The target was a bacterial DNA polymerase beta domain protein region.

Target sequence: MQGDGTSILMKLAEKVRNKYPQARVWLFGSHARGTATKESDLDICVVLPEVHPDDRLAVSDMAWEIGFDCDVHVSTIVVSERNFEEGPVSSSPLVETIRTEGIAA

Starting binder, a nanobody numbered sequentially along its chain: EVQLVESGGGLVQAGESLRLSCAASGSTGSIDPAGWYRQPPGKQREGVAAILELGGILYAESVKGRFAISKANAKNTVYLQMNSLRPEDTAVYYCKVEISGSVYWGQGTQVTVSS

Here is the predicted structure of the unmutated complex.
Amino acid sequence: MQGDGTSILMKLAEKVRNKYPQARVWLFGSHARGTATKESDLDICVVLPEVHPDDRLAVSDMAWEIGFDCDVHVSTIVVSERNFEEGPVSSSPLVETIRTEGIAA
Amino acid sequence: EVQLVESGGGLVQAGESLRLSCAASGSTGSIDPAGWYRQPPGKQREGVAAILELGGILYAESVKGRFAISKANAKNTVYLQMNSLRPEDTAVYYCKVEISGSVYWGQGTQVTVSS
Repeated sequence: MQGDGTSILMKLAEKVRNKYPQARVWLFGSHARGTATKESDLDICVVLPEVHPDDRLAVSDMAWEIGFDCDVHVSTIVVSERNFEEGPVSSSPLVETIRTEGIAA
Repeated sequence: EVQLVESGGGLVQAGESLRLSCAASGSTGSIDPAGWYRQPPGKQREGVAAILELGGILYAESVKGRFAISKANAKNTVYLQMNSLRPEDTAVYYCKVEISGSVYWGQGTQVTVSS
């Protein structure tokens, strides 16, 4: 039995928050819309107060750990709180989609 | 175009060893992360081993101490050394690699372990 996207979102959010307690974590894409197939990636956005290069790698590795356990590819994007809320990225189609269709952990 | 070439599978007796290789070609990016999965007969695919980008290594509990994953970056190749093989290790083994943000799967190689 395959874990659903919400279950995997919660597992990843717990792992991320263990290292980044202030992280906000969103599921988006086909799993959030309810249109995912068995082959669909799980799309996750992680919002951190600040983002350093090592943070992106750490989140990516956490996602691989969860995906390894659940036999699904977990694709992540890491953005800063400023870029999510205020910068040019905050008005991008991606962030708009997350705000309107995303499922928060 | 990225191509994955898997090799090293076959038929062996219990207690013997095999080494699987998965070489990526047609890409300028490095393999990071990379892993091996397997699908036993009549069962769902499961993770076997992975090397993570920051150097973490994962193993399924059933293979710890017997299997070792490694990577040769200069050859863009990931390996799985499988020692003390058991009939329960019989499966189709697949490599999964990430190159420049894109995920690639090998076609699979059969490993059969007889008693």

All structures and effects described here came from computation, and none was measured in an experiment.

## Variant 1: positions 33, 34 and 52

Swapping the binder's proline 33 to methionine, alanine 34 to phenylalanine and leucine 52 to lysine appeared highly detrimental to predicted binding. Pro33 and Ala34 in CDR1 and Leu52 in CDR2 had all faced the target's Trp64, Ala34 only grazing it, and Leu52 had also rested against the target's Asp61. No reliable pose emerged for the variant. Added bulk and charge may have disturbed the fit around the tryptophan ring, but no single swap could be blamed.

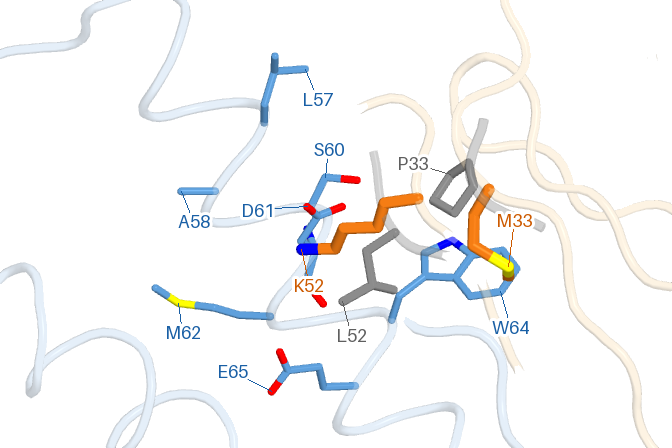
Leucine 52 to lysine and proline 33 to methionine, laid onto the earlier pose near the target's Asp61 and Trp64, with old side chains gray, new ones orange and target residues blue. Dashes in these pictures mark polar contacts in a single prediction; a bond that most other predictions lack is treated as absent in the text.

## Variant 2: positions 33, 50, 58 and 98

For proline 33 to tryptophan, alanine 50 to phenylalanine, leucine 58 to isoleucine and glutamate 98 to isoleucine, the computed verdict was strongly unfavorable. Pro33 and Ala50 had packed against the target's Trp64, and Glu98 had hydrogen-bonded to it. Ala50 and Leu58 had covered the target's Phe68, with Leu58 also reaching its Glu65. The variant could not be placed with confidence, perhaps because large rings replaced compact residues that already touched the target.

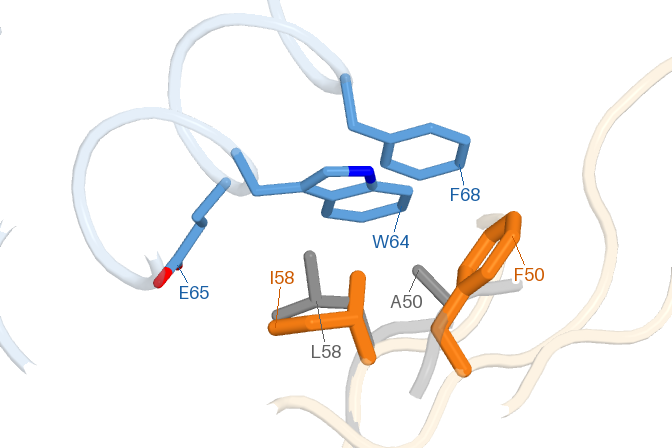
Leucine 58 to isoleucine and alanine 50 to phenylalanine, with the target's Trp64, Glu65 and Phe68.

## Variant 3: positions 28, 29 and 100

The variant with threonine 28 to serine, glycine 29 to alanine and serine 100 to alanine brought no predicted gain or loss. These CDR1 and CDR3 positions made no lasting contact with the target before or after, which probably explained why such mild swaps mattered so little. The working design remained the starting nanobody.

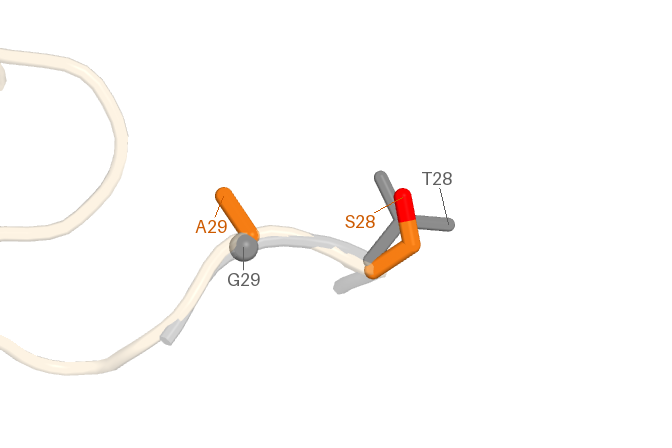
Threonine 28 to serine and glycine 29 to alanine, with no target residue near enough to draw.

## Variant 4: positions 33, 35 and 53

Changing proline 33, glycine 35 and glutamate 53 each to tryptophan badly hurt predicted binding. Pro33 had leaned on the target's Trp64 and Gly35 had skimmed it, while Glu53 had met the target's Leu57 and Asp61. No trustworthy pose remained. Tryptophan needs far more room than any of these residues, so crowding was a plausible cause.

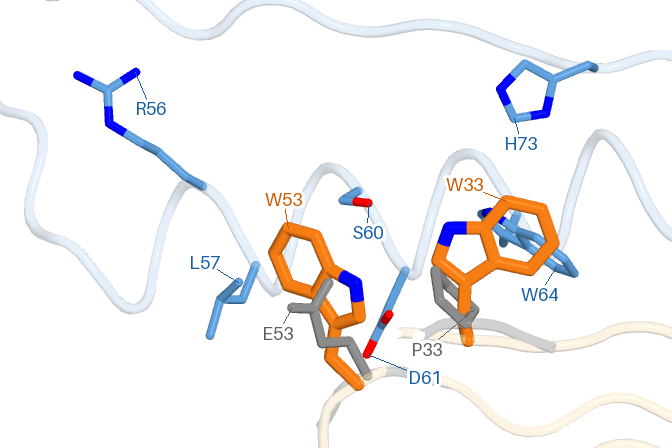
Glutamate 53 to tryptophan and proline 33 to tryptophan, laid onto the earlier pose near the target's Leu57, Asp61 and Trp64.

## Variant 5: position 52

With leucine 52 to glycine, binding was expected to fall far below that of the working design. Leu52 had packed against the target's Asp61 and Trp64, whereas glycine only brushed Trp64. Next door, the binder's Glu53 lost its backbone hydrogen bond to Asp61, and new contact between the binder's Leu58 and Trp64 did not compensate. This lone swap suggested that leucine both filled space and steadied CDR2.

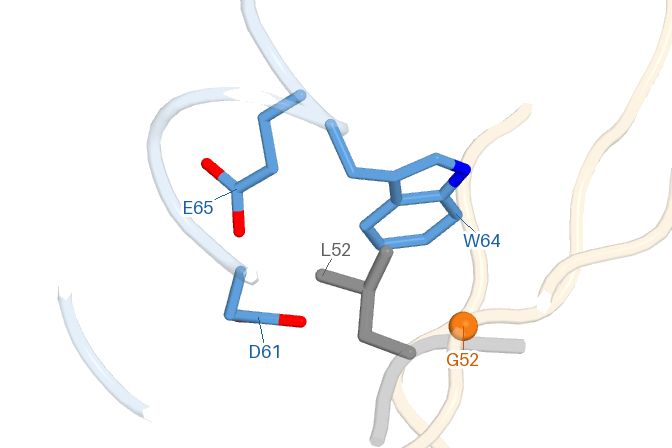
Leucine 52 to glycine, with the target's Asp61, Trp64 and Glu65.

## Variant 6: position 53

Next came glutamate 53 to alanine, and predicted binding improved. Glu53 had held a negative charge close to the target's negative Asp61. Alanine removed that charge while keeping the packing on the target's Leu57 and the hydrogen bond to Asp61, which came from the backbone. Relief of repulsion was the likely benefit, even though the binder's Arg45 and Leu52 lost packing on the target's Asp71 and Trp64, respectively. Ala53 entered the working design.

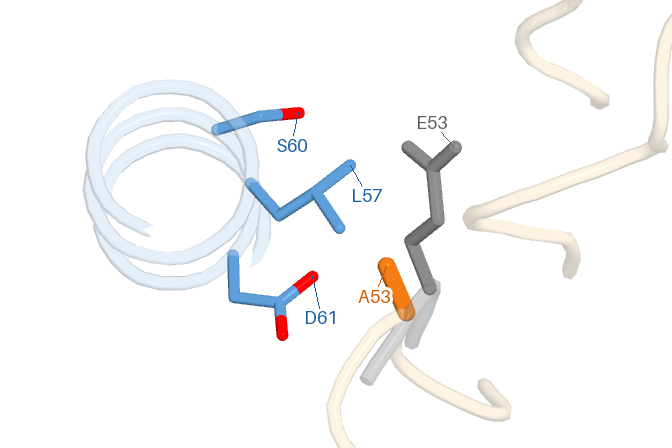
Glutamate 53 to alanine, with the target's Leu57, Ser60 and Asp61.

## Variant 7: positions 33, 98 and 103

Proline 33 to isoleucine, glutamate 98 to aspartate and valine 103 to tyrosine together appeared beneficial to predicted binding. Ile33 packed on the target's Ser60 as well as Trp64. The shorter Asp98 gave up a hydrogen bond to Ser60 but kept its hydrogen bond and packing with Trp64. Tyr103 retained valine's contact with the target's His73 and reached the target's Asp41, a natural partner for a tyrosine hydroxyl, forming a hydrogen bond. The wider coverage may have helped, though no swap was isolated. All three were carried forward.

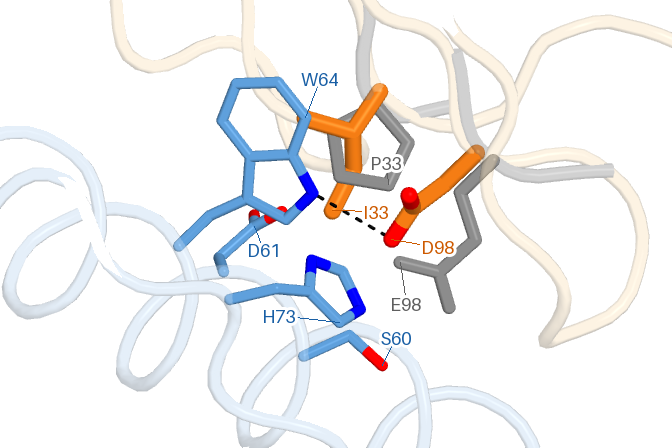
Proline 33 to isoleucine and glutamate 98 to aspartate, with the target's Ser60, Trp64 and His73.

## Variant 8: positions 31, 32, 50 and 101

For isoleucine 31 to leucine, aspartate 32 to glutamate, alanine 50 to serine and glycine 101 to serine, the computed verdict was favorable. Asp32 had hardly reached the target's Leu57; the longer Glu32 packed on it and formed a salt bridge with the target's Arg56. Ser101 hydrogen-bonded to the same arginine, where glycine had made no stable contact.

Ser50 kept alanine's packing on the target's Trp64 and Phe68 and added a hydrogen bond to Trp64, while the binder's Leu52 regained that ring. Position 31 stayed out of contact. The new polar pairings probably helped as a group, and all four swaps joined the working design.

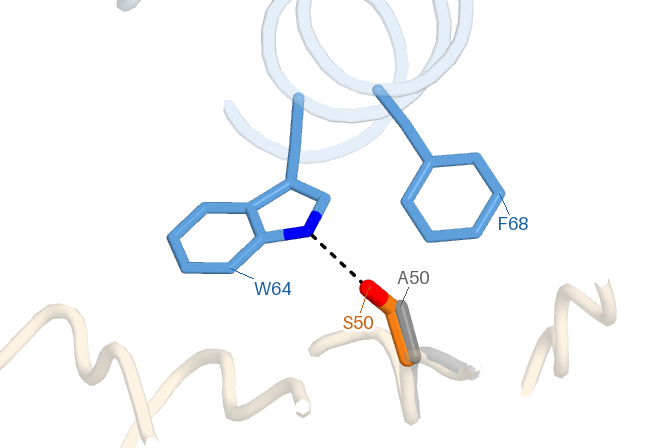
Alanine 50 to serine, with the target's Trp64 and Phe68.

## Variant 9: positions 58, 59 and 103

The variant with leucine 58 to phenylalanine, tyrosine 59 to arginine and tyrosine 103 to glutamate was dropped, being predicted to bind far worse. Leu58 had rested on the target's Glu65 and Phe68, Tyr59 had just skirted Phe68, and Tyr103 had hydrogen-bonded to the target's Asp41. A glutamate facing that aspartate could have been repelled, but without a dependable pose this remained a guess.

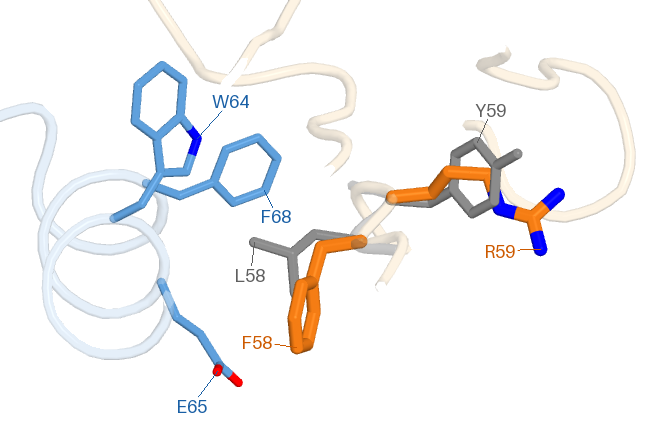
Leucine 58 to phenylalanine and tyrosine 59 to arginine, laid onto the earlier pose near the target's Glu65 and Phe68.

## Variant 10: position 97

The valine 97 to tyrosine swap hurt predicted binding. Both residues made only glancing contact with the target's Trp64, but the binder's Ser101 lost its hydrogen bond to the target's Arg56. The direct contacts explained little; the larger ring may have shifted CDR3.

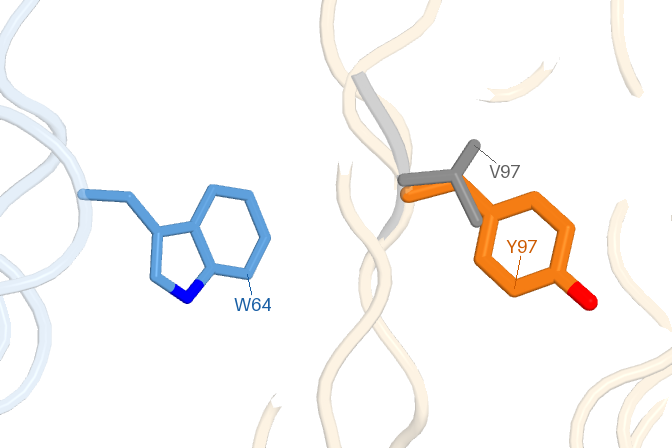
Valine 97 to tyrosine, with the target's Trp64.

## Variant 11: positions 50, 53 and 97

With serine 50 to isoleucine, alanine 53 to threonine and valine 97 to phenylalanine, binding was expected to decrease. Ile50 still packed on the target's Trp64 and Phe68 but lacked serine's hydrogen bond. Thr53 added a hydrogen bond to the target's Asp61, and Phe97 remained peripheral. Elsewhere, the binder's Tyr103 gained contact with Trp64 as Leu52 lost it, and Glu32 parted from the target's Arg56 and Leu57. The losses apparently outweighed the gains.

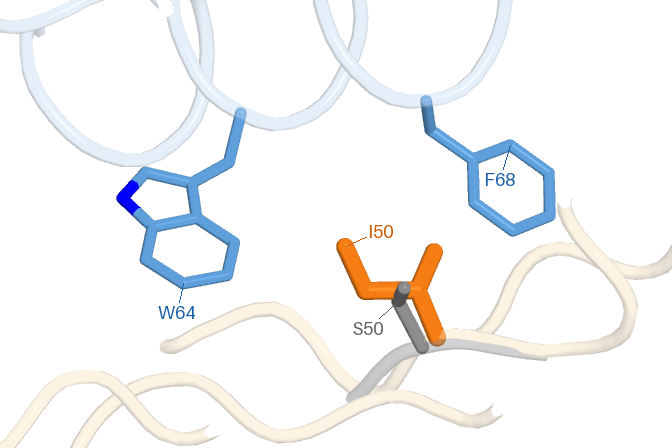
Serine 50 to isoleucine, with the target's Trp64 and Phe68.

## Variant 12: positions 34, 52, 59 and 96

Next came alanine 34 to tyrosine, leucine 52 to tyrosine, tyrosine 59 to tryptophan and lysine 96 to arginine, and predicted binding worsened sharply. Ala34 and Tyr59 had been marginal contacts, but Leu52 and Lys96 had both packed on the target's Trp64, and Lys96 had hydrogen-bonded to the target's His73. Every swap added bulk, which may be why no convincing pose was found.

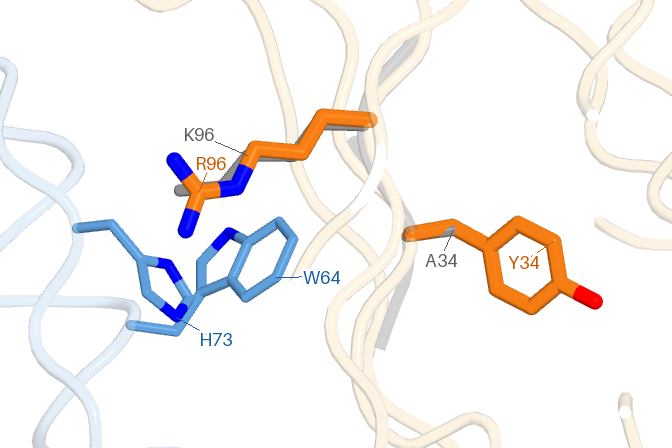
Lysine 96 to arginine and alanine 34 to tyrosine, laid onto the earlier pose near the target's Trp64 and His73.

## Variant 13: positions 52, 58 and 103

Leucine 52 to asparagine, leucine 58 to valine and tyrosine 103 to valine appeared very detrimental to predicted binding. The leucines had covered the target's Asp61, Trp64, Glu65 and Phe68, and Tyr103 had spanned its Asp41 and His73. The variant's pose was too uncertain to interpret, though smaller or more polar side chains may have left these surfaces poorly covered.

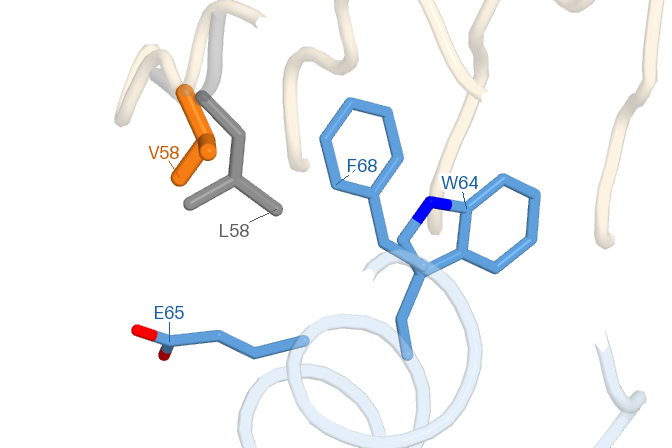
Leucine 58 to valine, laid onto the earlier pose near the target's Trp64, Glu65 and Phe68.

## Variant 14: positions 33, 50 and 53

For isoleucine 33 to arginine, serine 50 to alanine and alanine 53 to glutamate, the computed verdict was unfavorable. Arg33 kept isoleucine's packing and formed a salt bridge with the target's Asp61, while Glu53 preserved alanine's contacts. However, Ala50 no longer touched the target's Trp64, and the binder's Glu32 and Ser101 both let go of the target's Arg56. The new salt bridge did not seem to repay those losses.

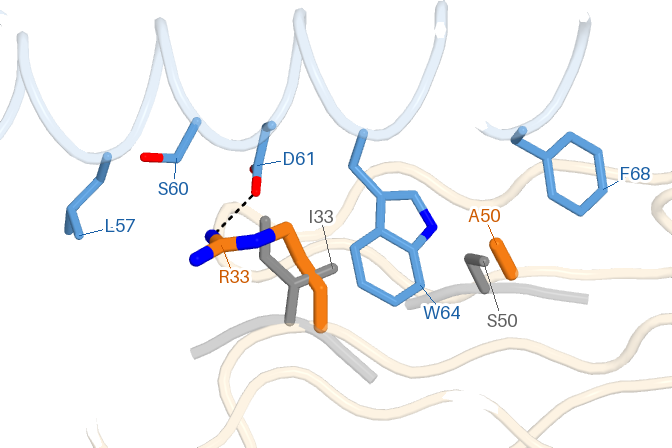
Isoleucine 33 to arginine and serine 50 to alanine, with the target's Asp61, Trp64 and Phe68.

## Variant 15: position 98

The aspartate 98 to phenylalanine variant was set aside, with weaker predicted binding. In the working design Asp98 now simply packed on the target's Trp64, and phenylalanine did likewise. The binder's Tyr103 gained contact with that ring, but polar links broke between the binder's Arg45, Ser101 and Tyr103 and the target's Asp71, Arg56 and Asp41, respectively. The bulkier residue may have nudged the binder out of alignment.

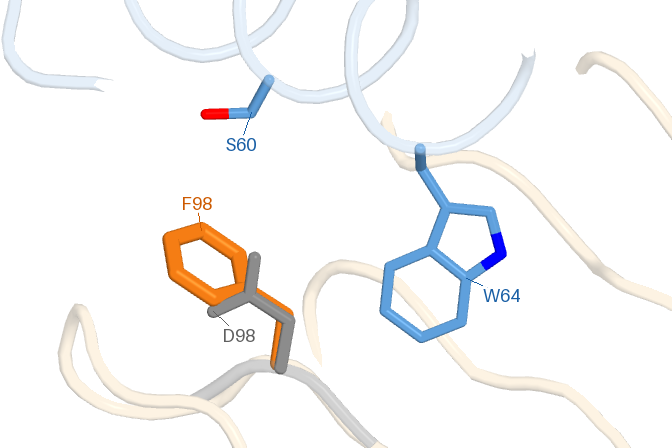
Aspartate 98 to phenylalanine, with the target's Ser60 and Trp64.

## Variant 16: positions 54, 58, 101 and 103

Changing leucine 54 to histidine, leucine 58 to lysine, serine 101 to glutamate and tyrosine 103 to asparagine greatly hurt predicted binding. Lys58 formed salt bridges with the target's Glu65 and Asp69, and Glu101 with its Arg56. His54 gained a hydrogen bond to the target's Asp61 but lost packing on its Leu57, and Asn103 left the target's Asp41 and His73. The binder's Glu32 and Arg45 also lost their salt bridges, and Ser50 its hydrogen bond. Exposed charge pairs compete with water and may have been poor substitutes for the established fit.

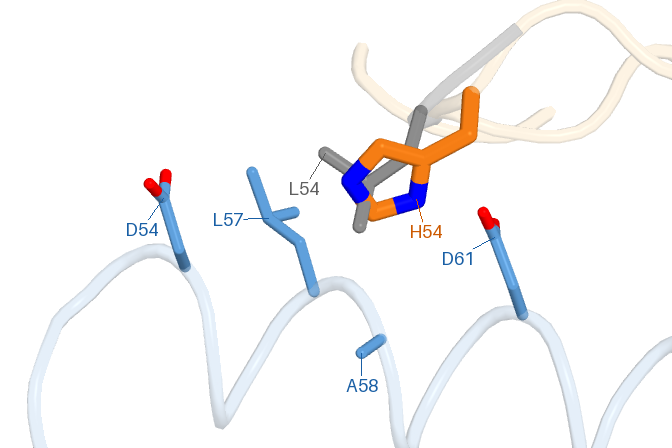
Leucine 54 to histidine, with the target's Leu57, Ala58 and Asp61.

## Variant 17: positions 50, 96 and 98

With serine 50 to tryptophan, lysine 96 to tyrosine and aspartate 98 to glutamate, binding was expected to decrease steeply. All three original residues had touched the target's Trp64, but the variant adopted a different pose. Trp50 met the target's Pro88, Ser92 and Pro93, Tyr96 lay on Pro88, and Glu98 paired with the target's Arg56 and Asn83. The new rings probably could not fit the original site.

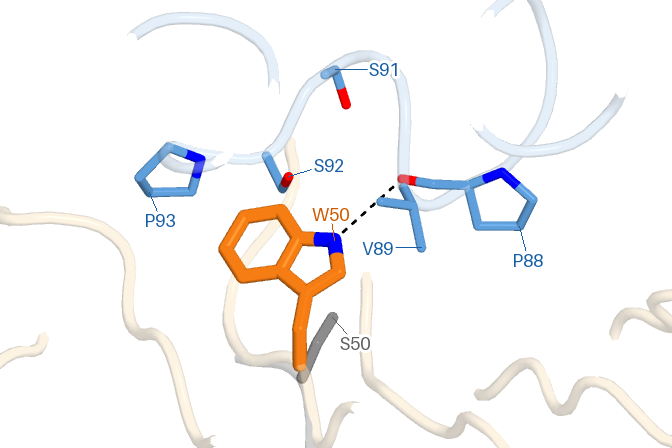
Serine 50 to tryptophan, with the old binder laid onto the new pose near the target's Pro88, Ser92 and Pro93.

## Variant 18: positions 33, 98 and 103

Next came isoleucine 33 to methionine, aspartate 98 to arginine and tyrosine 103 to arginine, and predicted binding worsened greatly. Met33 extended its packing to the target's Asp61, Arg98 hydrogen-bonded to the target's Ser60, and Arg103 exchanged tyrosine's hydrogen bond to the target's Asp41 for a salt bridge. Yet the binder's Glu32 lost the target's Arg56, and both Glu32 and Ala53 lost the target's Leu57. The long side chains may have pushed that edge of the interface open.

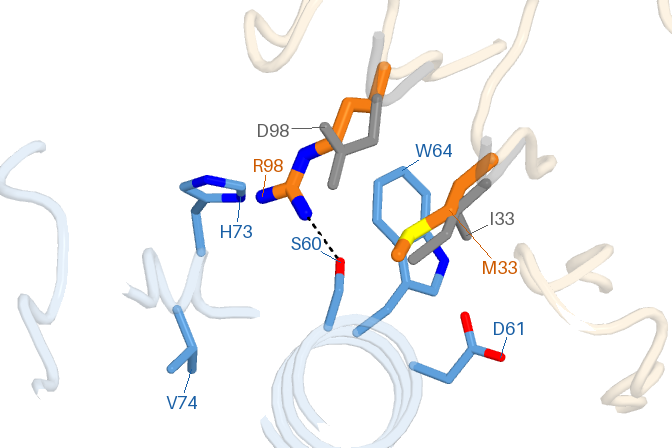
Isoleucine 33 to methionine and aspartate 98 to arginine, with the target's Ser60, Asp61 and Trp64.

## Variant 19: positions 53, 54 and 103

Alanine 53 to leucine, leucine 54 to lysine and tyrosine 103 to asparagine appeared severely detrimental to predicted binding. Ala53 and Leu54 had packed on the target's Leu57 and offered backbone hydrogen bonds to its Asp61, while Tyr103 had held its Asp41 and His73. No credible pose was obtained, so the contacts could not show which swap mattered.

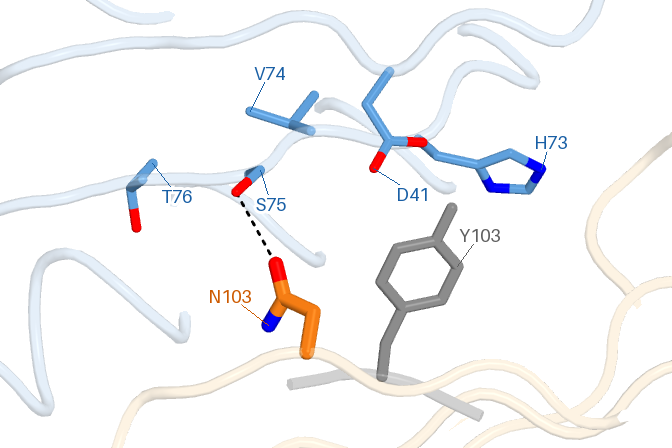
Tyrosine 103 to asparagine, with the target's Asp41 and His73.

## What the predictions favored

The best design was variant 8, which also carried the swaps from variants 6 and 7. It had a confidently modelled interface and was predicted to bind far better than the starting nanobody.

Final sequence: EVQLVESGGGLVQAGESLRLSCAASGSTGSLEIAGWYRQPPGKQREGVASILALGGILYAESVKGRFAISKANAKNTVYLQMNSLRPEDTAVYYCKVDISSSYYWGQGTQVTVSS

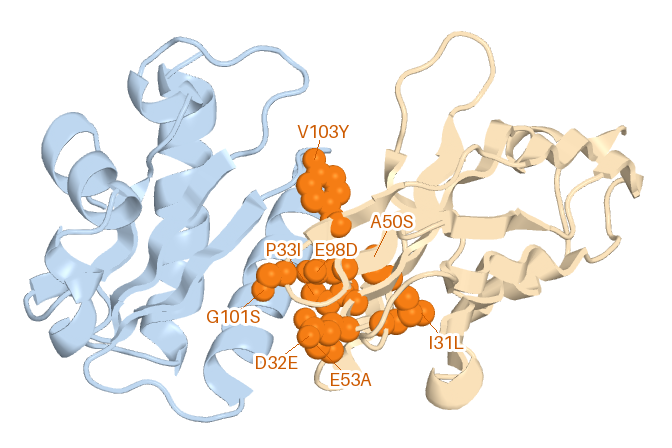
The whole final complex, with the target pale blue, the binder pale orange and side chains that differ from the start as orange spheres.

The predictions favored a close fit around the target's helical Trp64 and Phe68. The binder's Ile33, Leu52, Lys96 and Asp98 packed on Trp64, Tyr37 and Leu58 on Phe68, and a small, hydrogen-bonding Ser50 on both. Near the target's Leu57 and Asp61, they favored a small uncharged residue at binder position 53 and leucine at 54, with both backbones hydrogen-bonding to the aspartate.

At the edges, the favored design offered Glu32 and Ser101 to the target's Arg56. It met the target's loops with Arg45 at Asp71, Lys96 at His73, and Tyr103 across Asp41 and His73.

Single swaps argued against stripping the side chain from binder position 52, placing an acid at 53, or putting aromatic rings at 97 or 98. Grouped swaps suggested, less directly, avoiding bulk at 34, 35 and 50, replacements for Tyr103, and new salt bridges that came at the expense of existing contacts.